# Side-chain preferences of a minibinder against a bacterial alpha/beta hydrolase

A loop tryptophan, its broad indole ring surrounded by binder side chains, was the most distinctive residue of the modelled site on the target, a bacterial alpha/beta hydrolase family protein. Variants of a 90-residue minibinder were each made from, and ranked against, the best design so far, termed the reference. All structures and binding effects described here were computed, not measured.

Target sequence: MAETRQVLFIQGGGAGAHDEWDDKLSDGLRRELGDGYEVRYPRMPDEADPSYARWSAAIRREMAALDDGDVVVGHSVGATILVNALAERPPEPELGAIVLVAAPFVGAGGWPGDEFELPDDLGARLPQGVPVHVFHGLRDETAPPSHADLYARAIPQAQLHLLPGRDHQLNNDLTEVAKTIVREDRGSVTQE

Starting binder sequence: VSSRARIKLMSFVDYLTKKPGVSPLLKRAAVEVHRNGMRMTDAQVDRFIELMDEVDGNLGDEEIDRIAEYAEEIDFDGVLEILQEVKDRL

Here is the predicted structure of the unmutated complex.
Amino acid sequence: MAETRQVLFIQGGGAGAHDEWDDKLSDGLRRELGDGYEVRYPRMPDEADPSYARWSAAIRREMAALDDGDVVVGHSVGATILVNALAERPPEPELGAIVLVAAPFVGAGGWPGDEFELPDDLGARLPQGVPVHVFHGLRDETAPPSHADLYARAIPQAQLHLLPGRDHQLNNDLTEVAKTIVREDRGSVTQE
Amino acid sequence: VSSRARIKLMSFVDYLTKKPGVSPLLKRAAVEVHRNGMRMTDAQVDRFIELMDEVDGNLGDEEIDRIAEYAEEIDFDGVLEILQEVKDRL
């Protein structure tokens, strides 16, 4: 029997993102979650030049291997593509939670729309009943913190977590993300 | 700028600022280019990335200051001209 909850972690973009920078995030998340969780950290295609088509296909392939109750986490452009892919078509497994970390918002009020443009009714298109959590560092100079407010408006069911003193990598500290994952996992059963 | 180019620029600047040994001056200049990236054309983004790769750490402090200054003024042709000058003398 699968006693381990899977957490799918989607990297951000840029050369070295998978092996030199976001590996620290996935490793830290693994450490914080501890036993009972397995963090999956697949390599995205052409990380220096992310494309929606290639990344969304890879993300959908990875989500197809998840079980009901498993969690998806995206960092930076990985979060933008992940949430867009979920809005476009729900995955077969019933996800336990969706976590967006330091995500640029592509659309009205954010960055220019076209290939990565998020739909106007993003929250309505996401899998219903699945908790959504948006984390953003208030000192993020890569994805402006104002983009987190755009996500909160676009996804009314989302819980917004603005973290003082944190940069685009959340200072390599995903403690709050890990605690949220554990809380949602426990909350999926009716009890304290 | 298209969303693809904007994301590519973000990804490149993110990579550049995380490299070991990158000076605070270069990090600041890169952030300035990135901050104004909505004002770049796709061609300017592509050429910027290409030239930055080609000069590969051969930028002196004076050139870095000029890049930041041009980026603040939304003069990306000026940024590219400086990078081209550095490339030409390698």
């Amino acid at each position: 029997m699968a006693e381990t909850r899977q957490v799918l972690f989607i990297q951000g973009g840029g050369a070295g993102a998978h092996d030199e920078w976001d590996d620290k995030l996935s490793d830290g998340l693994r450490r914080e979650l501890g036993d009972g969780y397995e963090v999956r950290y697949p390599r995205m295609p052409d990380e220096a030049d992310p494309s929606y088509a290639r990344w969304s296909a890879a993300i959908r392939r990875e989500m197809a291997a998840l079980d009901d109750g498993d969690v998806v986490v995206g960092h930076s452009v990985g979060a933008t593509i992940l949430v867009n892919a979920l809005a476009e078509r729900p995955p077969e497994p019933e996800l336990g939670a969706i976590v967006l970390v330091a995500a640029p918002f592509v659309g009205a009020g954010g960055w220019p729309g076209d290939e990565f443009e998020l739909p106007d009714d993003l929250g309505a298109r996401l899998p219903q009943g699945v908790p959504v959590h948006v984390f953003h560092g208030l000192r993020d100079e890569t994805a402006p913190p104002s983009h987190a407010d755009l996500y909160a408006r676009a996804i009314p069911q989302a819980q917004l977590h603005l973290l003082p003193g944190r940069d685009h990598q959340l200072n390599n500290d995903l403690t709050e993300v890990a605690k949220t994952i554990v809380r949602e996992d426990r909350g999926s059963v009716t009890q304290e | 700028v298209s969303s693809r180019a904007r994301i590519k620029l973000m990804s490149f600047v993110d990579y550049l600022t995380k490299k070991p040994g990158v000076s605070p001056l270069l990090k600041r200049a890169a952030v300035e280019v990135h901050r104004n990236g909505m004002r770049m054309t796709d061609a300017q983004v592509d050429r910027f990335i290409e030239l930055m790769d080609e000069v590969d750490g051969n930028l002196g402090d004076e050139e870095i200051d000029r890049i930041a200054e041009y980026a603040e003024e939304i003069d990306f042709d000026g940024v590219l001209e400086i990078l081209q000058e550095v490339k030409d003398r390698l």

In the starting model, binder helix 1 supplied most of the interface. Its R6, I7 and M10, together with H34 and M38 of helix 2, gathered around the tryptophan, target W111. Binder S3 and R4 met an acidic region comprising target D49, D114 and E115, while binder K18, farther along helix 1, reached target W21 and Q169.

## 1. H34I

In our computational screen, H34I was predicted to weaken binding greatly. Binder H34, in helix 2, had rested against target W111 and T142 and hydrogen-bonded to the T142 backbone. Isoleucine cannot form that bond, and its branch close to the main chain may have fitted poorly. The variant could not be placed reliably on the target, so the cause remained uncertain, and the starting design stayed the reference.

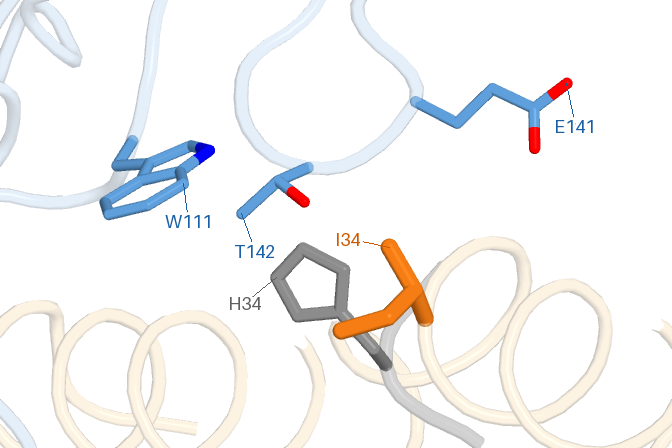
H34I is shown with the old side chain in gray, the new one in orange, and target W111, E141 and T142 in blue. Each close-up shows one of several predicted models, with close polar atoms joined by dashes; the text follows the consensus of the predictions, so the two can differ.

## 2. M10E

Our model suggested that M10E severely hindered recognition of the target. Binder M10, in helix 1, had occupied a largely nonpolar recess formed by target P104, W111 and T142. No dependable complex emerged with glutamate, plausibly because burying a carboxylate there would strip it of water with little compensation. Methionine was retained.

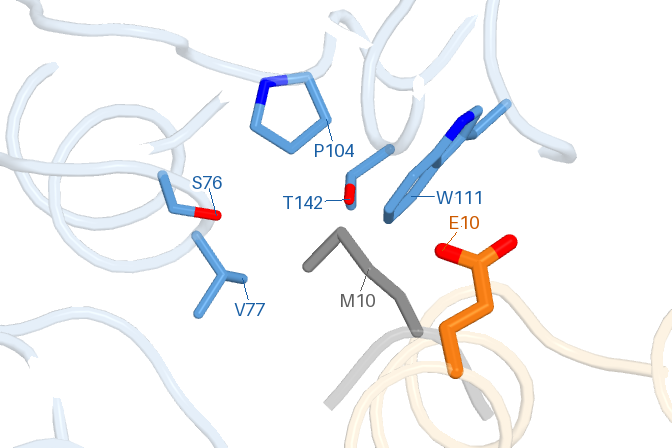
M10E is shown with target S76, V77, P104, W111 and T142.

## 3. M10I

On this prediction, M10I would make binding much weaker. Although isoleucine is nonpolar, the variant had no well-defined binding mode and was dropped. Hydrophobicity alone therefore seemed insufficient: a shorter, beta-branched side chain may not reach target P104, W111 and T142 as methionine had.

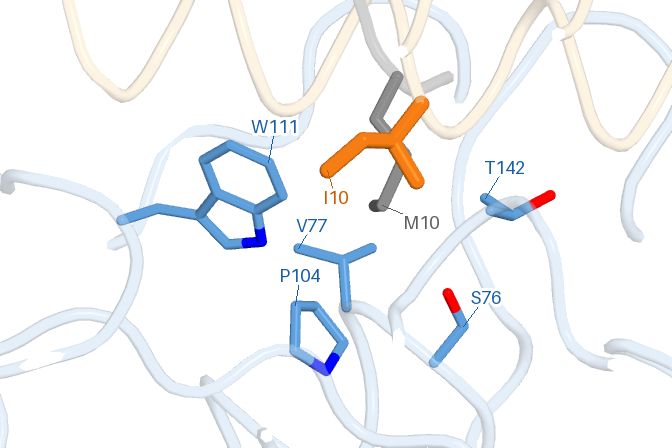
M10I is shown beside target S76, V77, P104, W111 and T142.

## 4. M10F

The bottom line on M10F was improved predicted binding. Binder F10 kept methionine's contacts with target W111 and T142, gave up P104, and reached A143 and H168. Binder R6 also gained contact with target P112. The large, flat, nonpolar ring probably filled the recess more completely. This variant became the reference.

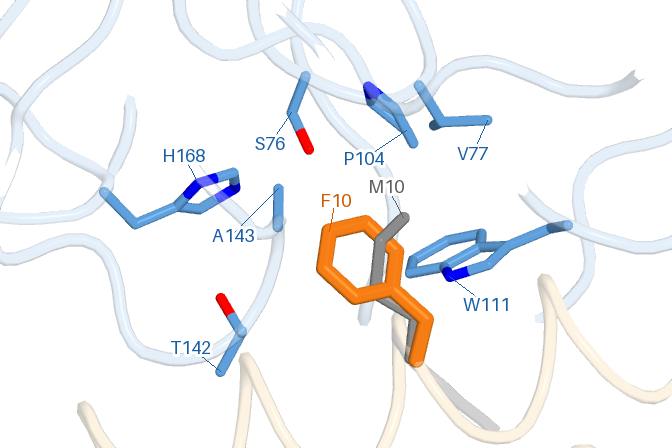
M10F is shown among target residues including P104, W111, T142, A143 and H168.

## 5. S3E

The modelled interaction between the target and the S3E variant suffered badly. Binder S3, at the start of helix 1, had hydrogen-bonded to target D114 through both its backbone and its side chain, and also to the backbone of target E115. Glutamate yielded no trustworthy arrangement and was not kept. It was probably too long to replace the hydroxyl in this close network, and nearby acidic residues may have repelled it.

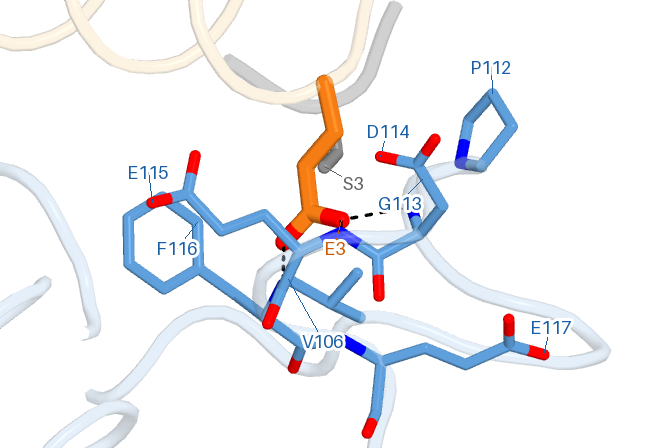
S3E is shown with target V106 and the segment from P112 to E117.

## 6. H34L

If H34L were made, binding would be expected to improve. Binder L34 still lay against target T142 but lost histidine's hydrogen bond and its contact with target W111. Meanwhile, binder F10 gained contacts with target V77 and P104, so the benefit may have come from better seating of that ring.

The hydrogen bond thus appeared dispensable. Leucine suits a helix better than isoleucine and branches farther from the backbone, which could explain their opposite outcomes, although H34I had been assessed with M10 rather than F10. M10F/H34L became the reference.

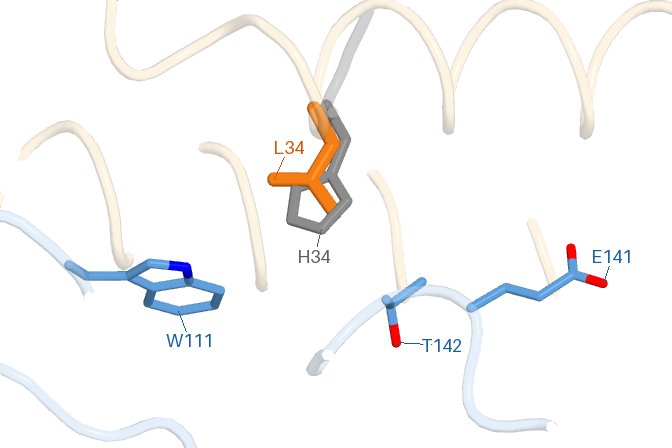
H34L is shown with target W111, E141 and T142.

## 7. S11H

In our computational screen, S11H was predicted to weaken binding sharply. Binder S11, in helix 1, had touched target G13, and histidine extended this to G14, P50 and V77. Elsewhere, binder R4 lost its hydrogen bond to the target P50 backbone and its contact with F116, while binder S3 exchanged a bond to the target F116 backbone for one to that of D114. The added bulk seemed to gain local contacts by displacing the start of the helix. Serine was retained.

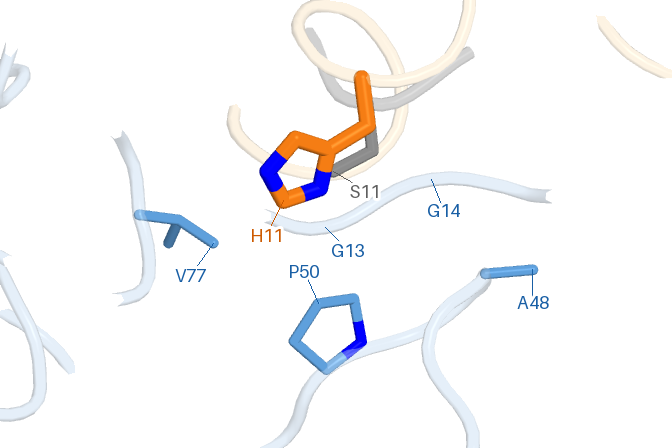
S11H is shown near target G13, G14, A48, P50 and V77.

## 8. S11R

Our model suggested that S11R strongly hindered recognition of the target. Where serine had sat against target G13, arginine left the binder without a credible placement. Together with S11H, this implied that the helix passed too close to the target's glycine-rich loop to admit a large side chain. The reference was unchanged.

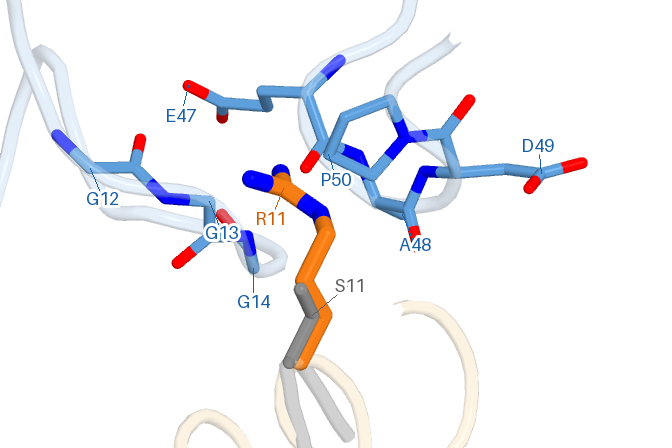
S11R, laid onto the earlier design's pose, is shown with target G12 to G14 and E47 to P50.

## 9. S3R

On this prediction, S3R would make binding far weaker. In the reference, binder S3 hydrogen-bonded to target D114 and to the backbone of G113, E115 and F116. The arginine variant could not be positioned with confidence, despite a charge complementary to this loop. Since long side chains of either charge fared poorly, serine's small size and hydroxyl probably mattered most, and it was kept.

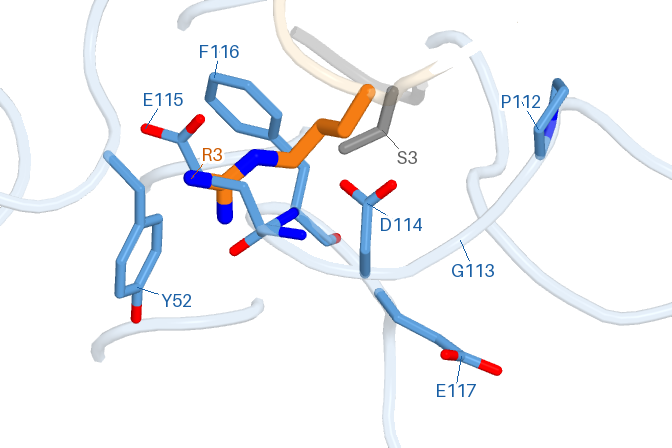
S3R, superimposed on the earlier design's pose, is shown with target Y52 and P112 to E117.

## 10. F10H

For F10H, the net result was much poorer predicted binding. Binder H10 preserved contacts with target W111, T142 and H168 but lost those with V77, P104 and A143. An aromatic ring was apparently not enough, as the smaller, more polar imidazole left the aliphatic lining of the recess unengaged. Phenylalanine remained in the reference.

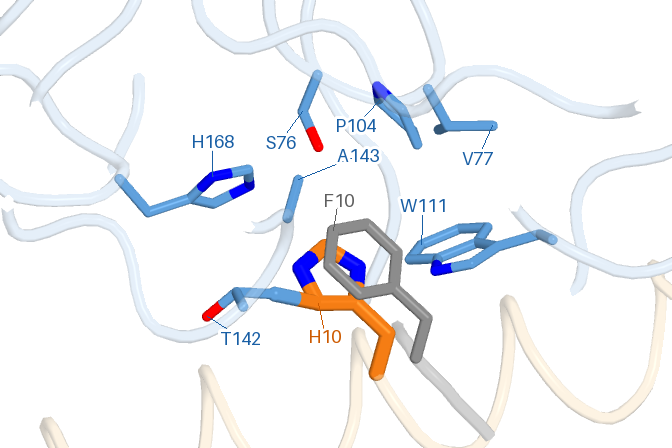
F10H is shown among target residues including V77, P104, W111, T142, A143 and H168.

## 11. R6M

The computed interaction between the target and the R6M variant benefited. Both arginine and methionine at this helix 1 position leaned on target W111, so the contacts did not explain the gain. One possibility is that methionine covered the indole without holding a charge beside the nonpolar core of the interface. R6M/M10F/H34L became the reference.

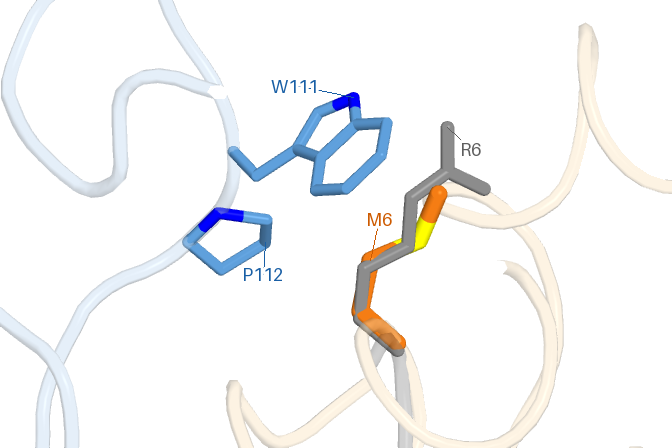
R6M is shown with target W111 and P112.

## 12. M38V

If M38V were made, predicted binding would be essentially untouched. Binder M38, in helix 2, had spanned target W111 and P112, whereas the shorter valine reached only P112. Contact with the tryptophan from this position thus seemed to contribute little. With no clear advantage, the mutation was not carried forward.

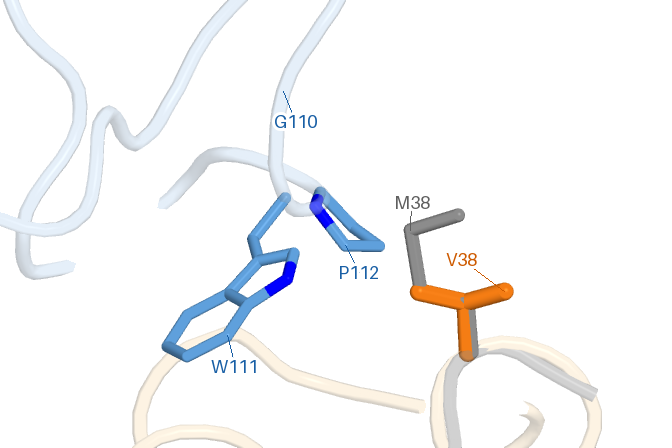
M38V is shown beside target G110, W111 and P112.

## 13. D14K

In our computational screen, D14K was predicted to weaken binding substantially. Binder D14, in helix 1, had only grazed target G13, T142 and H168. Lysine hydrogen-bonded to target S76 and the G13 backbone and lay along H168. Binder Y15 also gained contact with target W21, but binder K18 lost its hydrogen bond to target Q169. That loss, or the cost of partly burying a positive charge, may have outweighed the new interactions. Aspartate was retained.

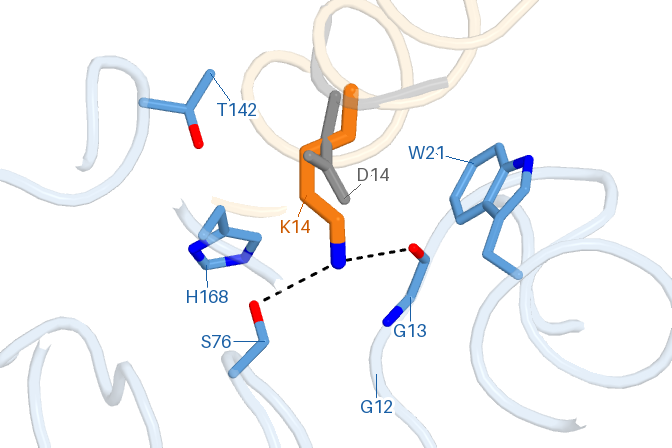
D14K is shown with target G12, G13, W21, S76, T142 and H168.

## 14. M6K

Our model suggested that M6K hindered recognition of the target. Lysine maintained methionine's contact with target W111, but binder F10 lost contact with target P104. Both lysine and arginine thus ranked below methionine, consistent with a preference for an uncharged, nonpolar neighbour on this side of the indole. M6 stayed in the reference.

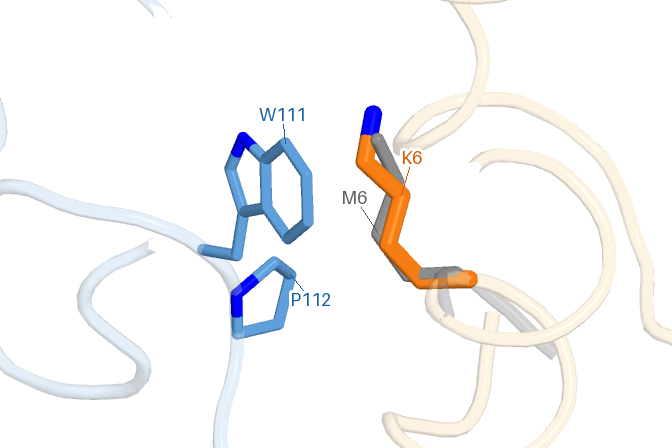
M6K is shown next to target W111 and P112.

## 15. S2A

On this prediction, S2A would make binding little different. Binder position 2, in the loop preceding helix 1, only brushed target D114 as either serine or alanine. Its hydroxyl appeared to play no real part in the neighbouring hydrogen-bond network, and the mutation was not adopted.

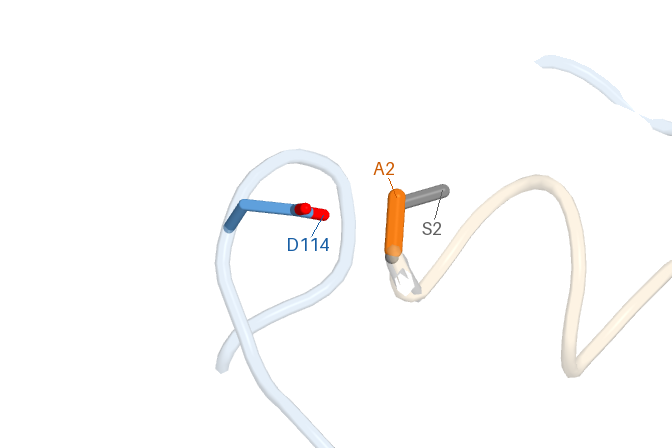
S2A is shown with target D114.

## 16. R35Q

The bottom line on R35Q was that predicted binding was largely unaffected. Binder R35, in helix 2, had made no persistent contact with the target, and glutamine only skimmed target E141. The position probably lay too far toward the periphery for its charge to matter much. The reference was kept.

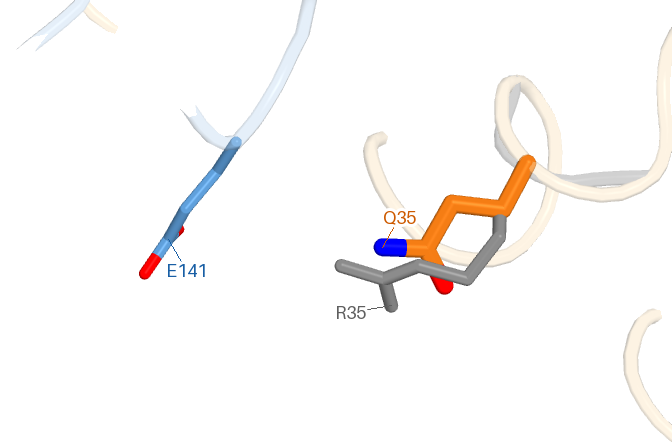
R35Q is shown with target E141.

## The top-ranked design and the target's preferences

The best design overall was R6M/M10F/H34L. It ranked far above the starting binder in predicted binding, and its interface was modelled with confidence.

Final binder sequence: VSSRAMIKLFSFVDYLTKKPGVSPLLKRAAVEVLRNGMRMTDAQVDRFIELMDEVDGNLGDEEIDRIAEYAEEIDFDGVLEILQEVKDRL

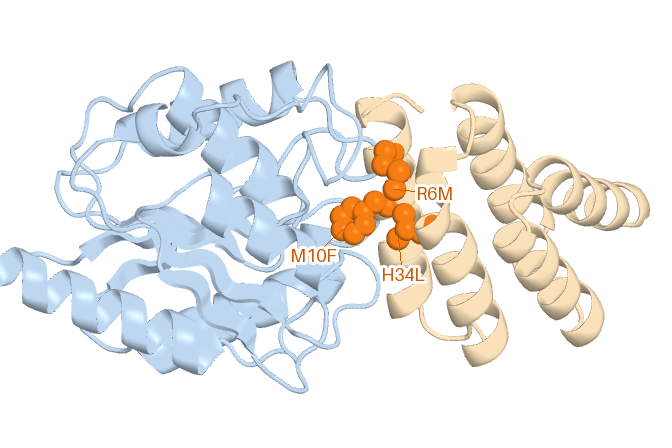
The final complex is shown with the target in pale blue, the binder in pale orange, and the side chains changed by R6M/M10F/H34L as orange spheres.

The predictions favoured a nonpolar cluster around target W111, flanked by polar anchors. Binder position 10 was best served by a large nonpolar ring, with phenylalanine lying among target P104, W111, T142, A143 and H168. Methionine was preferred at binder position 6, against target W111, and leucine at position 34, against target T142. Small side chains were favoured at binder position 3, where serine hydrogen-bonded to the target's acidic loop, and at position 11, facing target G13.

Binder I7 completed the nonpolar cluster, R4 formed salt bridges with target D49 and E115, and binder K18 engaged target W21 and Q169. These positions were never varied, so their importance was inferred from contacts alone. Binder positions 2, 35 and 38 each tolerated the one substitution tried.

The models argued against long, charged side chains at binder position 3, bulk at 11, positive charge at 6, lysine at 14, and polar or beta-branched residues at 10. Isoleucine at 34 was also disfavoured, at least alongside M10. Overall, they favoured filling the nonpolar recess while leaving the flanking hydrogen bonds of helix 1 undisturbed.